Side-chain swaps in a nanobody against an Rlu family pseudouridine synthase

The target is a gammaproteobacterial pseudouridine synthase of the Rlu family (TIGR01621), a group of enzymes that convert uridine in RNA to pseudouridine. The site combines a helix, bearing several small side chains, with the loops beside it. Every structure and outcome here comes from a computer's assessment of a modelled interface, and none is measured.

Target sequence: MYKIVFDEDDFLVIAKSANVHFHSQDGSAGVMASLEQDLGIKLYSVHRLDSLTSGLLLFAKSSRVAAEFTELFTQHKIQKYYVALAKGKPKKKQGWVVGDMAKSRRSMYKLLRTTENPALTQFFSQSVAEGLRLYLLKPLSGKTHQLRVALASIGVPILGDKLYGGAESDRGYLHAFSLSFSFRGKDYRYLNYPSQGEEFTAADTIKQLQIWSEPEKLGWPKRK

Starting nanobody (VHH): EVQLVESGGRLVRTGGSLRLSCAASGLTFSNLGISWFRQAPGKEREVVADIDFINGKTWHADFVKGRFTISRDNAKNTVYLQMNSLKPEDTAVYYCARYDLNDNIAALHWGQGTQVTVSS

Folding the sequences together gives this model.
């Protein structure tokens, strides 16, 4: 269900498994409830991942720390990087996806042409097999389904993401790869390679993930 | 929706006392706690005190410890900040805040703020 990456006095970092709900539902414990039971502590949510998404997830251990991390998110002082796989040729191989998001039908979201309070995503990409491309995603906002909608909007819905029309596969191929922030004067950096899914563990994909192991050092595209 | 309304800010003399109130109205979606923040002119906003609604624990920043006390009145759905031994350095706009996780990342919700001015 999860692996503990770092257990600090004030916060906890885990790697969530794919296809694990954040909140408990349908009689099944979510990752938060399971952590609280296993560790015997109360945890405080400051962000979440979709059920299909694997990788790095941050919890606060008190309301005060939750408020501090929430301010850091608001100020864009927490850097998150995701990786995804998708089949086909994108409308563009790198750059920005920008637009307001709105609810659509059946728990879906859509990207609008307006930009009053936009979702903002930067990305690079690289071919890793015939017809298969790896995306390194840097969201600058945290809207529901933002990255899934972003890739769908450029013609490459995430592999295994049935809701947005991705090709069927053994999982949805979205993973929270890197997380970094400064907290109370100390710098923290976390990197987690995906361990679930045949396409994430393929040799050429792993080689590319290793090339991107310091995503902050890449020349991220400027917003037009 | 939860709306936060701060009150009680005014001009006081050095060494004086003041009690700030943070009243919550509407639904409390988080129910995890309330923090007091302050912002002096030209400075970044800083956390002053926090009360955790789950375990009842309070926290105070070192620069106010022993002088400020956060407390809660559940019957009035109100959080207080009792400020004693006030110093000119405590002059700031004071905000109460809660956080909410409506999207994939949390967002803070502040009240309008209340001005505290400490004269020498």
């Amino acid at each position: 269900m999860y692996k503990i990456v770092f257990d600090e006095d004030d916060f906890l970092v885990i790697a969530k498994s794919a296809n694990v709900h954040f909140h408990s539902q349908d009689g099944s414990a979510g990752v938060m409830a399971s952590l609280e039971q296993d560790l015997g502590i109360k945890l405080y949510s400051v962000h979440r991942l979709d059920s299909l998404t694997s990788g790095l997830l941050l919890f606060a251990k008190s309301s005060r720390v939750a408020a501090e991390f929430t301010e850091l998110f608001t100020q864009h002082k927490i850097q998150k990087y995701y990786v995804a796989l998708a089949k086909g040729k994108p409308k563009k191989k790198q750059g920005w996806v920008v637009g307001d998001m709105a609810k659509s039908r059946r728990s879906m979201y859509k990207l609008l042409r307006t930009t009053e309070n936009p979702a903002l995503t930067q990305f690079f990409s690289q071919s890793v097999a015939e017809g298969l491309r790896l995306y390194l995603l840097k969201p600058l906002s945290g809207k529901t389904h933002q990255l899934r909608v972003a890739l769908a909007s450029i013609g490459v819905p995430i592999l295994g993401d049935k809701l947005y029309g991705g090709a069927e596969s053994d999982r949805g191929y979205l993973h929270a790869f890197s997380l970094s922030f400064s907290f109370r004067g100390k710098d923290y950096r976390y990197l987690n390679y995906p361990s679930q899914g045949e396409e994430f563990t393929a040799a050429d994909t792993i080689k590319q993930l290793q090339i991107w192991s310091e995503p902050e050092k890449l020349g991220w595209p400027k917003r037009k | 929706e939860v709306q936060l309304v701060e009150s009680g800010g005014r001009l006081v003399r050095t060494g004086g006392s003041l009690r700030l109130s943070c009243a919550a109205s509407g639904l409390t979606f988080s129910n995890l706690g309330i923090s007091w923040f302050r912002q002096a002119p030209g400075k970044e906003r800083e956390v002053v005190a926090d009360i955790d609604f789950i375990n009842g624990k309070t926290w105070h920043a070192d620069f106010v410890k022993g002088r400020f006390t956060i407390s809660r009145d559940n019957a009035k759905n109100t959080v207080y900040l009792q400020m004693n031994s006030l110093k000119p350095e405590d002059t700031a706009v004071y905000y109460c805040a809660r956080y909410d996780l409506n999207d994939n990342i949390a967002a803070l919700h502040w009240g309008q703020g209340t001005q505290v001015t400490v004269s020498s």

Numbering runs sequentially along each chain and follows no antibody scheme. At the start, the binder's CDR1 and CDR2 meet target K42, Y44, S63 and R64. Its CDR3 lies along the helix from A66 to E71 and reaches the target segments S45 to R48 and G142 to T144. Each trial is made on the best design so far, the incumbent, and compared with it.

1. Q: What happens when the binder takes D52N/L108A, one swap in CDR2 and one in CDR3? A: The design ranks worse. In the incumbent, D52 hydrogen-bonds to target Y44 and the backbone of S63, while L108 rests on target A67, T70 and E71. Asparagine removes a charge and alanine removes most of a nonpolar side chain. Either could matter, but the swaps come together and the variant cannot be placed reliably on the target.

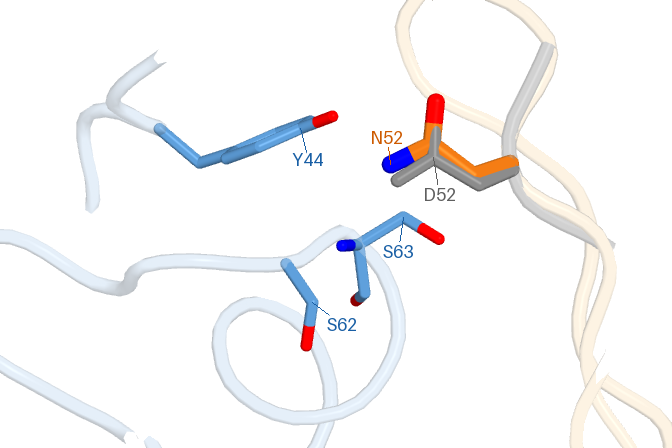
D52N near target Y44, S62 and S63, with the variant laid onto the earlier pose; in close-ups the old side chain is gray, the new one orange and target residues blue. These views use one predicted model apiece and draw its polar contacts as dashes; the text counts only contacts that most of the models share.

2. Q: How does S35L, in CDR1, fare? A: Computed binding goes down. Binder S35 only grazes target A67, and the leucine variant has no dependable pose. A light contact need not mean spare room, and leucine may be too large for the space beside the helix.

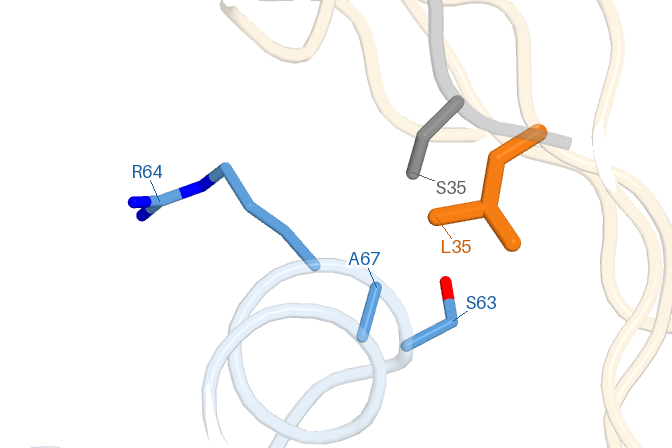
S35L beside target S63, R64 and A67.

3. Q: What does L108D do at the end of CDR3? A: It is predicted to destabilize the complex. The leucine covers target A67, T70 and E71, whereas the aspartate's contacts are uncertain. A likely cost is trading nonpolar packing for a carboxylate that prefers water and could repel E71.

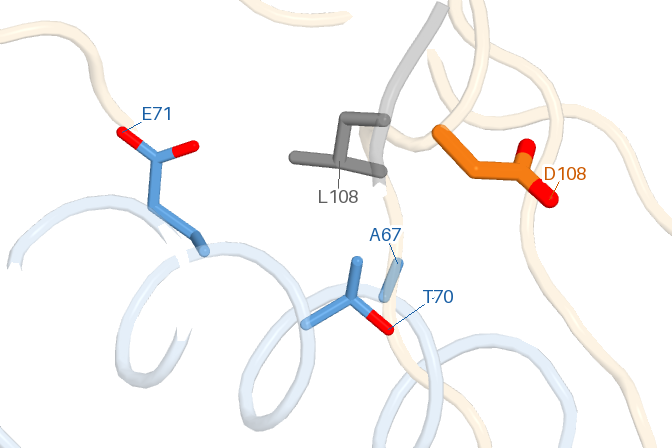
L108D, laid onto the earlier pose, with target A67, T70 and E71.

4. Q: And A106L, also in CDR3? A: The calculation disfavors it. Binder A106 forms a backbone-to-backbone hydrogen bond with target V46 and nestles against V46 and T70. No trustworthy arrangement emerges for leucine, but extra bulk could plausibly hold the two backbones apart.

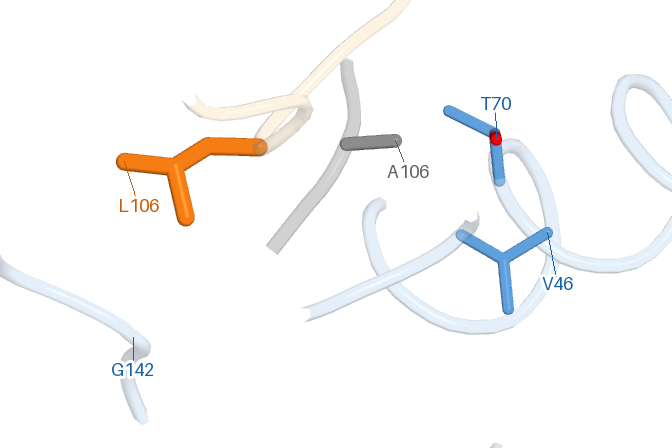
A106L with target V46, T70 and G142.

5. Q: How does valine compare at that position, as A106V? A: The modelled interface again deteriorates, and the binder's placement is unclear. Valine is smaller than leucine but branches right beside the backbone. Together the two results suggest that the space against target V46 and T70 suits little more than alanine's methyl group.

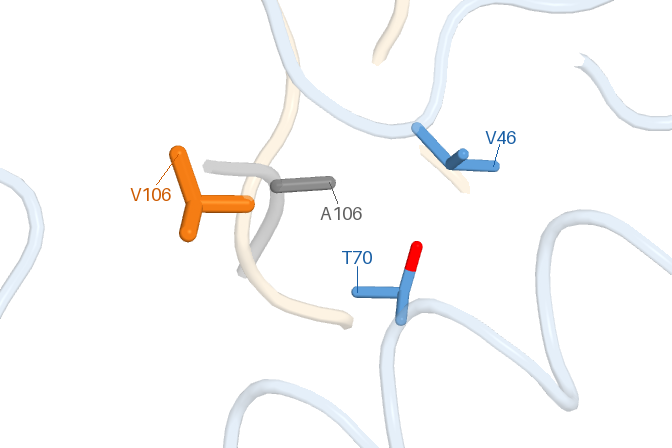
A106V with target V46 and T70.

6. Q: What follows from I54L/D103I, in CDR2 and CDR3? A: The pair ranks worse. Binder I54 lies against target K42 and Y44. Binder D103 touches target K143, hydrogen-bonds to T144, and bonds to R48 through its own backbone. Isoleucine cannot supply aspartate's polar side-chain bonds, and leucine alters the shape at 54. With no settled pose and two changes, the cause stays open.

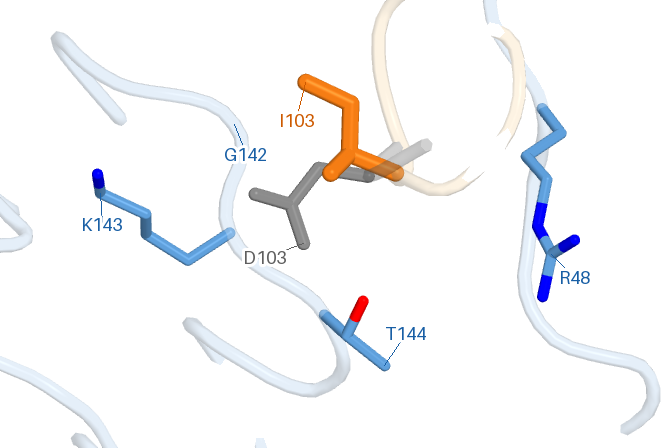
D103I among target R48, G142, K143 and T144.

7. Q: Suppose CDR3 takes an aromatic ring through N104F? A: Computed binding falls. Binder N104 pairs its backbone with those of target R48 and G142, bonds that phenylalanine could in principle keep. The variant's position on the target is uncertain, and the contacts do not explain the result.

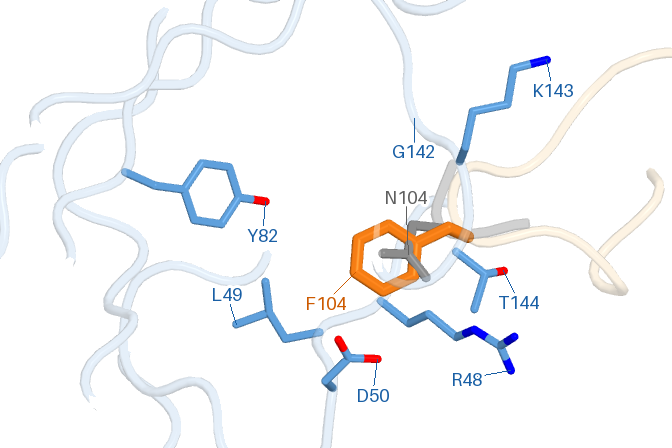
N104F with target R48, L49, D50, Y82, G142, K143 and T144.

8. Q: What is the effect of reversing a CDR2 charge with D52K? A: The swap is disfavored by the calculation. No reliable pose shows where the lysine goes, but the aspartate's bonds to target Y44 and the S63 backbone offer a clue. S63 lies at the start of a helix, where exposed backbone NH groups welcome an acceptor, and a long, positive donor probably fits poorly.

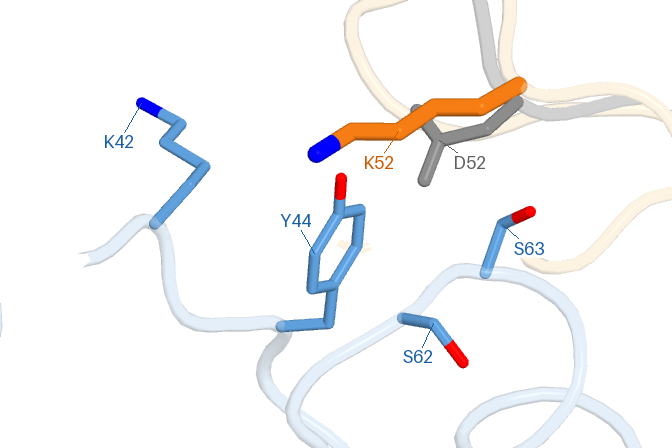
D52K, laid onto the earlier pose, with target K42, Y44, S62 and S63.

9. Q: How does the binder respond to Y99Q/N104Y, both in CDR3? A: The modelled interface improves, and this variant becomes the incumbent. Where binder Y99 leans on target A66 and T70, Q99 keeps the A66 contact and hydrogen-bonds to the A66 backbone and to T70. Binder Y104 retains the backbone bonds to target R48 and G142 and spreads over target R48, D50 and G142 to H145. It also hydrogen-bonds to target D50 and the H145 backbone. Its hydroxyl might explain the contrast with phenylalanine, but the gain could equally come from position 99.

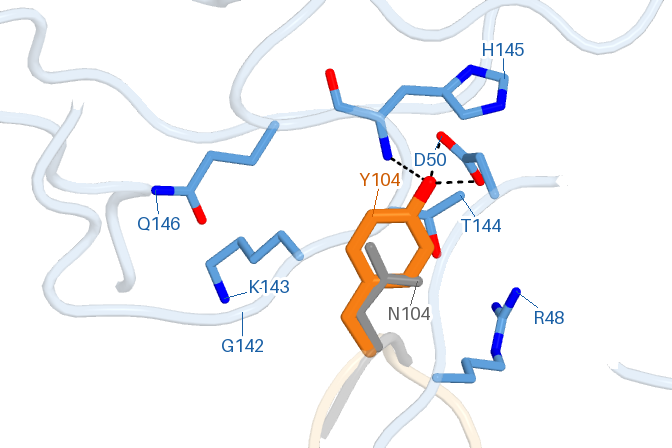
N104Y with target R48, D50 and G142 through Q146.

10. Q: What if the new glutamine becomes leucine, Q99L? A: Computed binding goes up sharply, and the swap is carried forward. Binder L99 gives up glutamine's hydrogen bonds and sits against target S63, A66 and A67, an alanine-rich patch that seems to suit a nonpolar side chain of moderate size. Elsewhere, binder D52 gains a hydrogen bond to target S63, W59 reaches target R184, and the D103 backbone bonds to target R48. Binder Y104 leaves target R48 and D50 and now lies by H23 and S45. CDR3 appears to reseat itself, so the benefit may extend beyond leucine's own contacts.

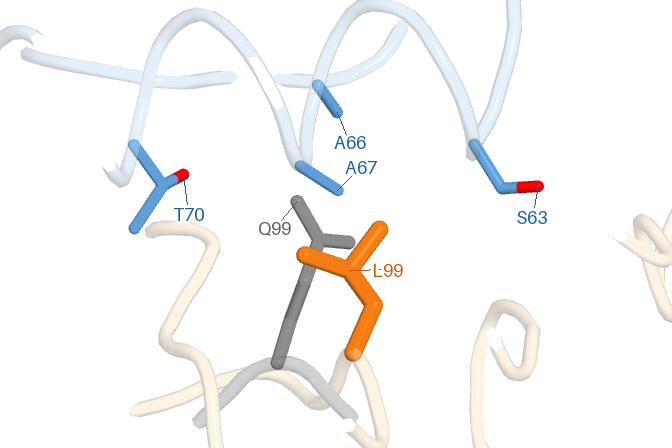
Q99L with target S63, A66, A67 and T70, the old binder laid onto the new pose.

11. Q: What comes of exchanging the tyrosine for serine in Y104S? A: The ranking is about the same, so the incumbent keeps Y104. Both residues touch target H23 and use their backbone to bond with target S45, and serine adds a hydrogen bond to H23. In this arrangement the ring seems dispensable, or the new bond makes up for it.

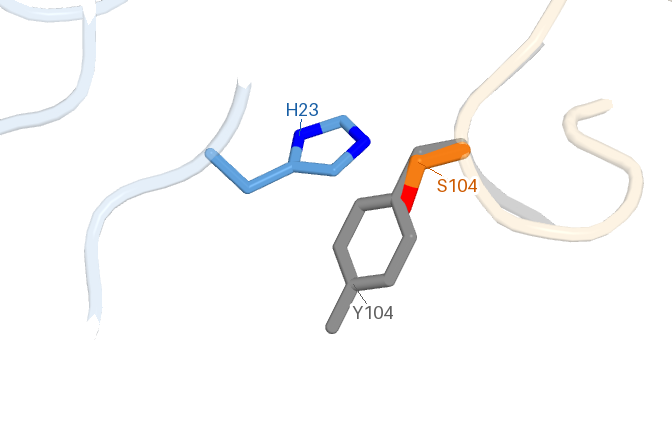
Y104S beside target H23.

12. Q: And next door in CDR3, I105P? A: The modelled interface deteriorates badly. Binder I105 fits among target F22, V46, H47 and R48, whereas proline meets only G142. Binder L99 also slips from target S63 and A67 toward T70, and D103 loses a salt bridge to target R48. New contacts from binder Y104 to target R48 and from A106 to target V46 do not compensate. Proline probably both removes a hydrophobic anchor and forces the loop into another shape.

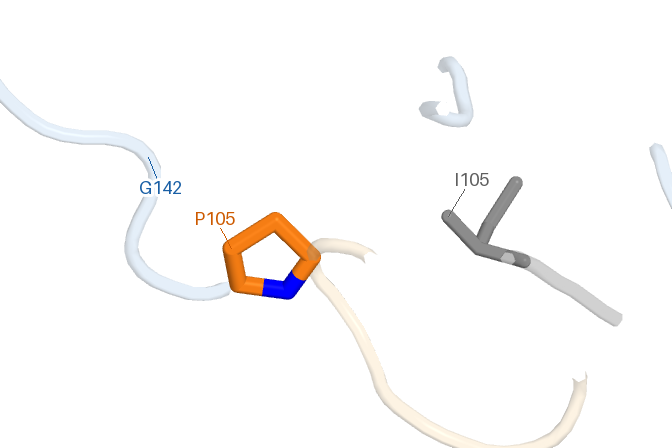
I105P with target G142, the old binder laid onto the new pose.

13. Q: Where does Y104T land? A: Computed binding is essentially unchanged, and the incumbent stays. Threonine preserves the contact with target H23 and the backbone bond to target S45, while adding side-chain and backbone hydrogen bonds to H23. As with serine, additional bonds in a model need not raise its rank, perhaps because they only replace bonds to water.

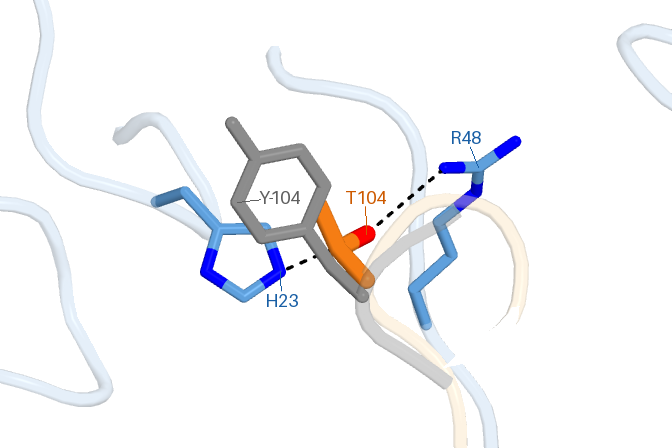
Y104T with target H23 and R48.

14. Q: What does W59K do in CDR2? A: It is predicted to destabilize the complex severely. Binder W59 lies against target R64 and R184, and a broad aromatic ring is a good partner for arginine's flat, positive group. The lysine variant finds no convincing pose. It presumably loses that packing while bringing like charges together.

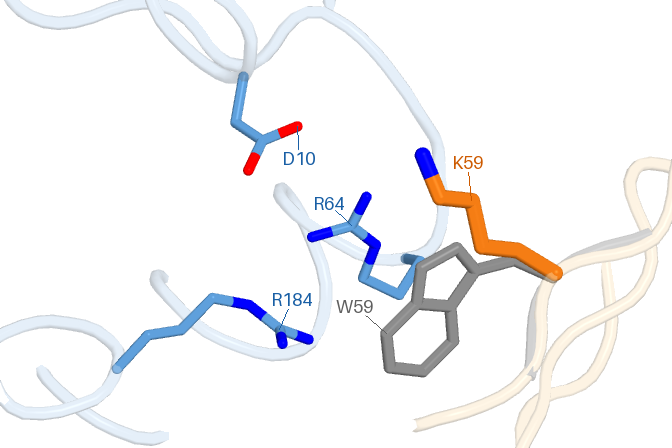
W59K, laid onto the earlier pose, with target D10, R64 and R184.

15. Q: How do two smaller side chains, D52S/I105V, compare with the incumbent? A: They rank worse. Binder D52 hydrogen-bonds to target Y44 and S63, but serine merely brushes them. Binder V105 keeps isoleucine's contacts with target V46, H47 and R48 but no longer reaches F22. Each swap gives something up, and their shares of the loss cannot be separated.

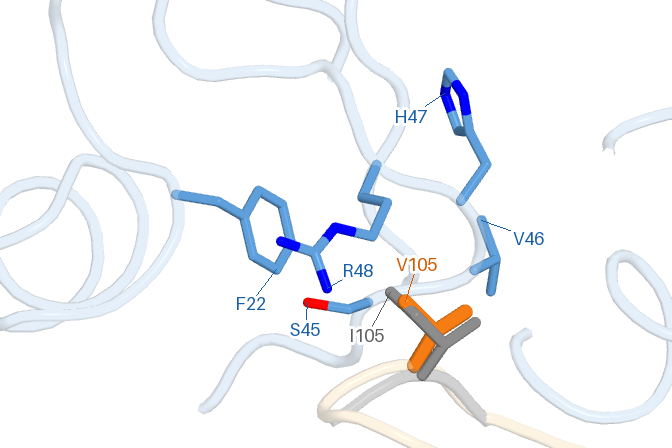
I105V with target F22, S45, V46, H47 and R48.

16. Q: What about F29S, in CDR1? A: The calculation favors it, making this the new incumbent. Neither phenylalanine nor serine holds a consistent contact with the target, and elsewhere binder D103 loses its backbone bond to target R48. The contacts do not account for the gain, though an indirect effect on the shape of CDR1 is possible.

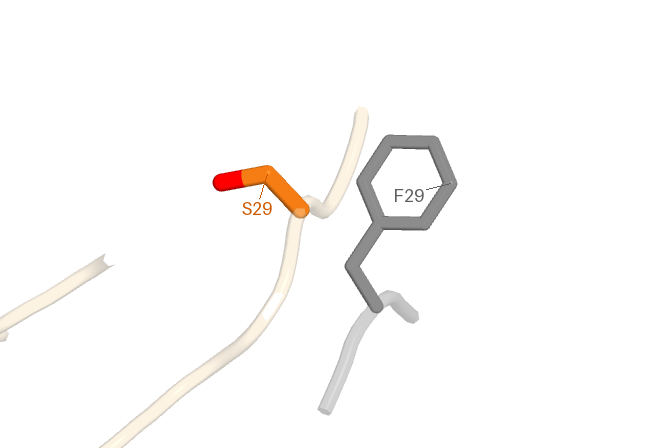
F29S, with no target residue close enough to be drawn.

17. Q: What results from S30I/L108Y, in CDR1 and CDR3? A: Computed binding drops steeply, and neither swap is kept. Binder S30 has no lasting target contact, while L108 sits on target A67 and T70. Tyrosine may be too bulky against the helix, but the variant's pose is unresolved and an effect of I30 cannot be excluded.

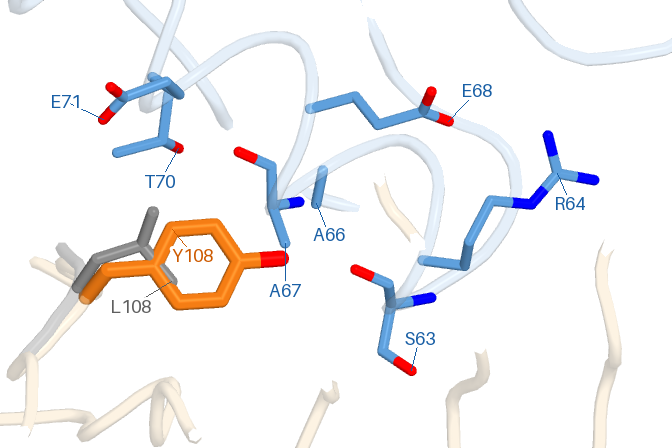
L108Y, laid onto the earlier pose, with target S63, R64, A66, A67, E68, T70 and E71.

The best design overall is the incumbent from trial 16. It differs from the start by F29S/Y99L/N104Y, ranks far better, and has a confidently predicted interface.

Final sequence: EVQLVESGGRLVRTGGSLRLSCAASGLTSSNLGISWFRQAPGKEREVVADIDFINGKTWHADFVKGRFTISRDNAKNTVYLQMNSLKPEDTAVYYCARLDLNDYIAALHWGQGTQVTVSS

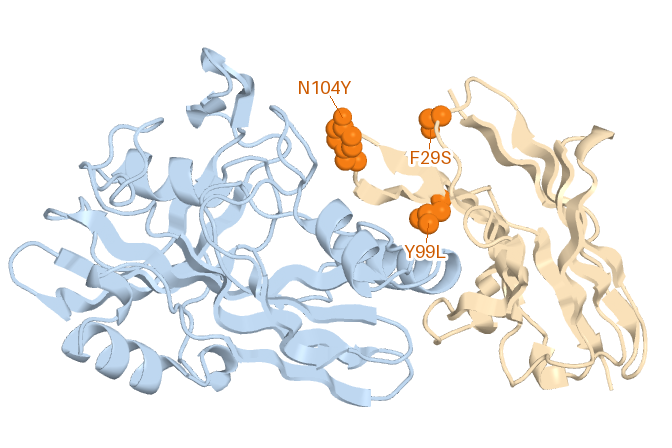
The whole final complex, with the target pale blue, the binder pale orange and the side chains that differ from the start as orange spheres.

What, then, does this target want from a binder? Along its helix, the predictions favor medium-sized nonpolar side chains, with binder L99 on target S63, A66 and A67, and binder L108 on target A67 and T70. Leucine in place of glutamine at 99 gives the clearest gain from a single swap. The framework adds contacts that no trial tests, with F37 on target A67, V47 on target R64 and E68, and E44 in a salt bridge with target K77.

In CDR2, the predictions favor aspartate at 52, bonding to target Y44 and S63, and tryptophan at 59, against target R64 and R184. Binder D50 also bonds to the start of the helix, while binder L32 and I54 cover target Y44, though none of these is varied alone. Against the target's loops, the preferred CDR3 has isoleucine at 105 among target F22, V46, H47 and R48, alanine at 106 pairing its backbone with target S45, and aspartate at 103 forming a salt bridge with target R48. Once L99 is present, position 104 accepts tyrosine, serine or threonine about equally, and away from the interface serine is preferred to phenylalanine at 29.

The predictions disfavor lysine at binder positions 52 and 59, proline at 105 and aspartate at 108. In the starting design, they also argue against phenylalanine at 104 and added bulk at 35 or 106.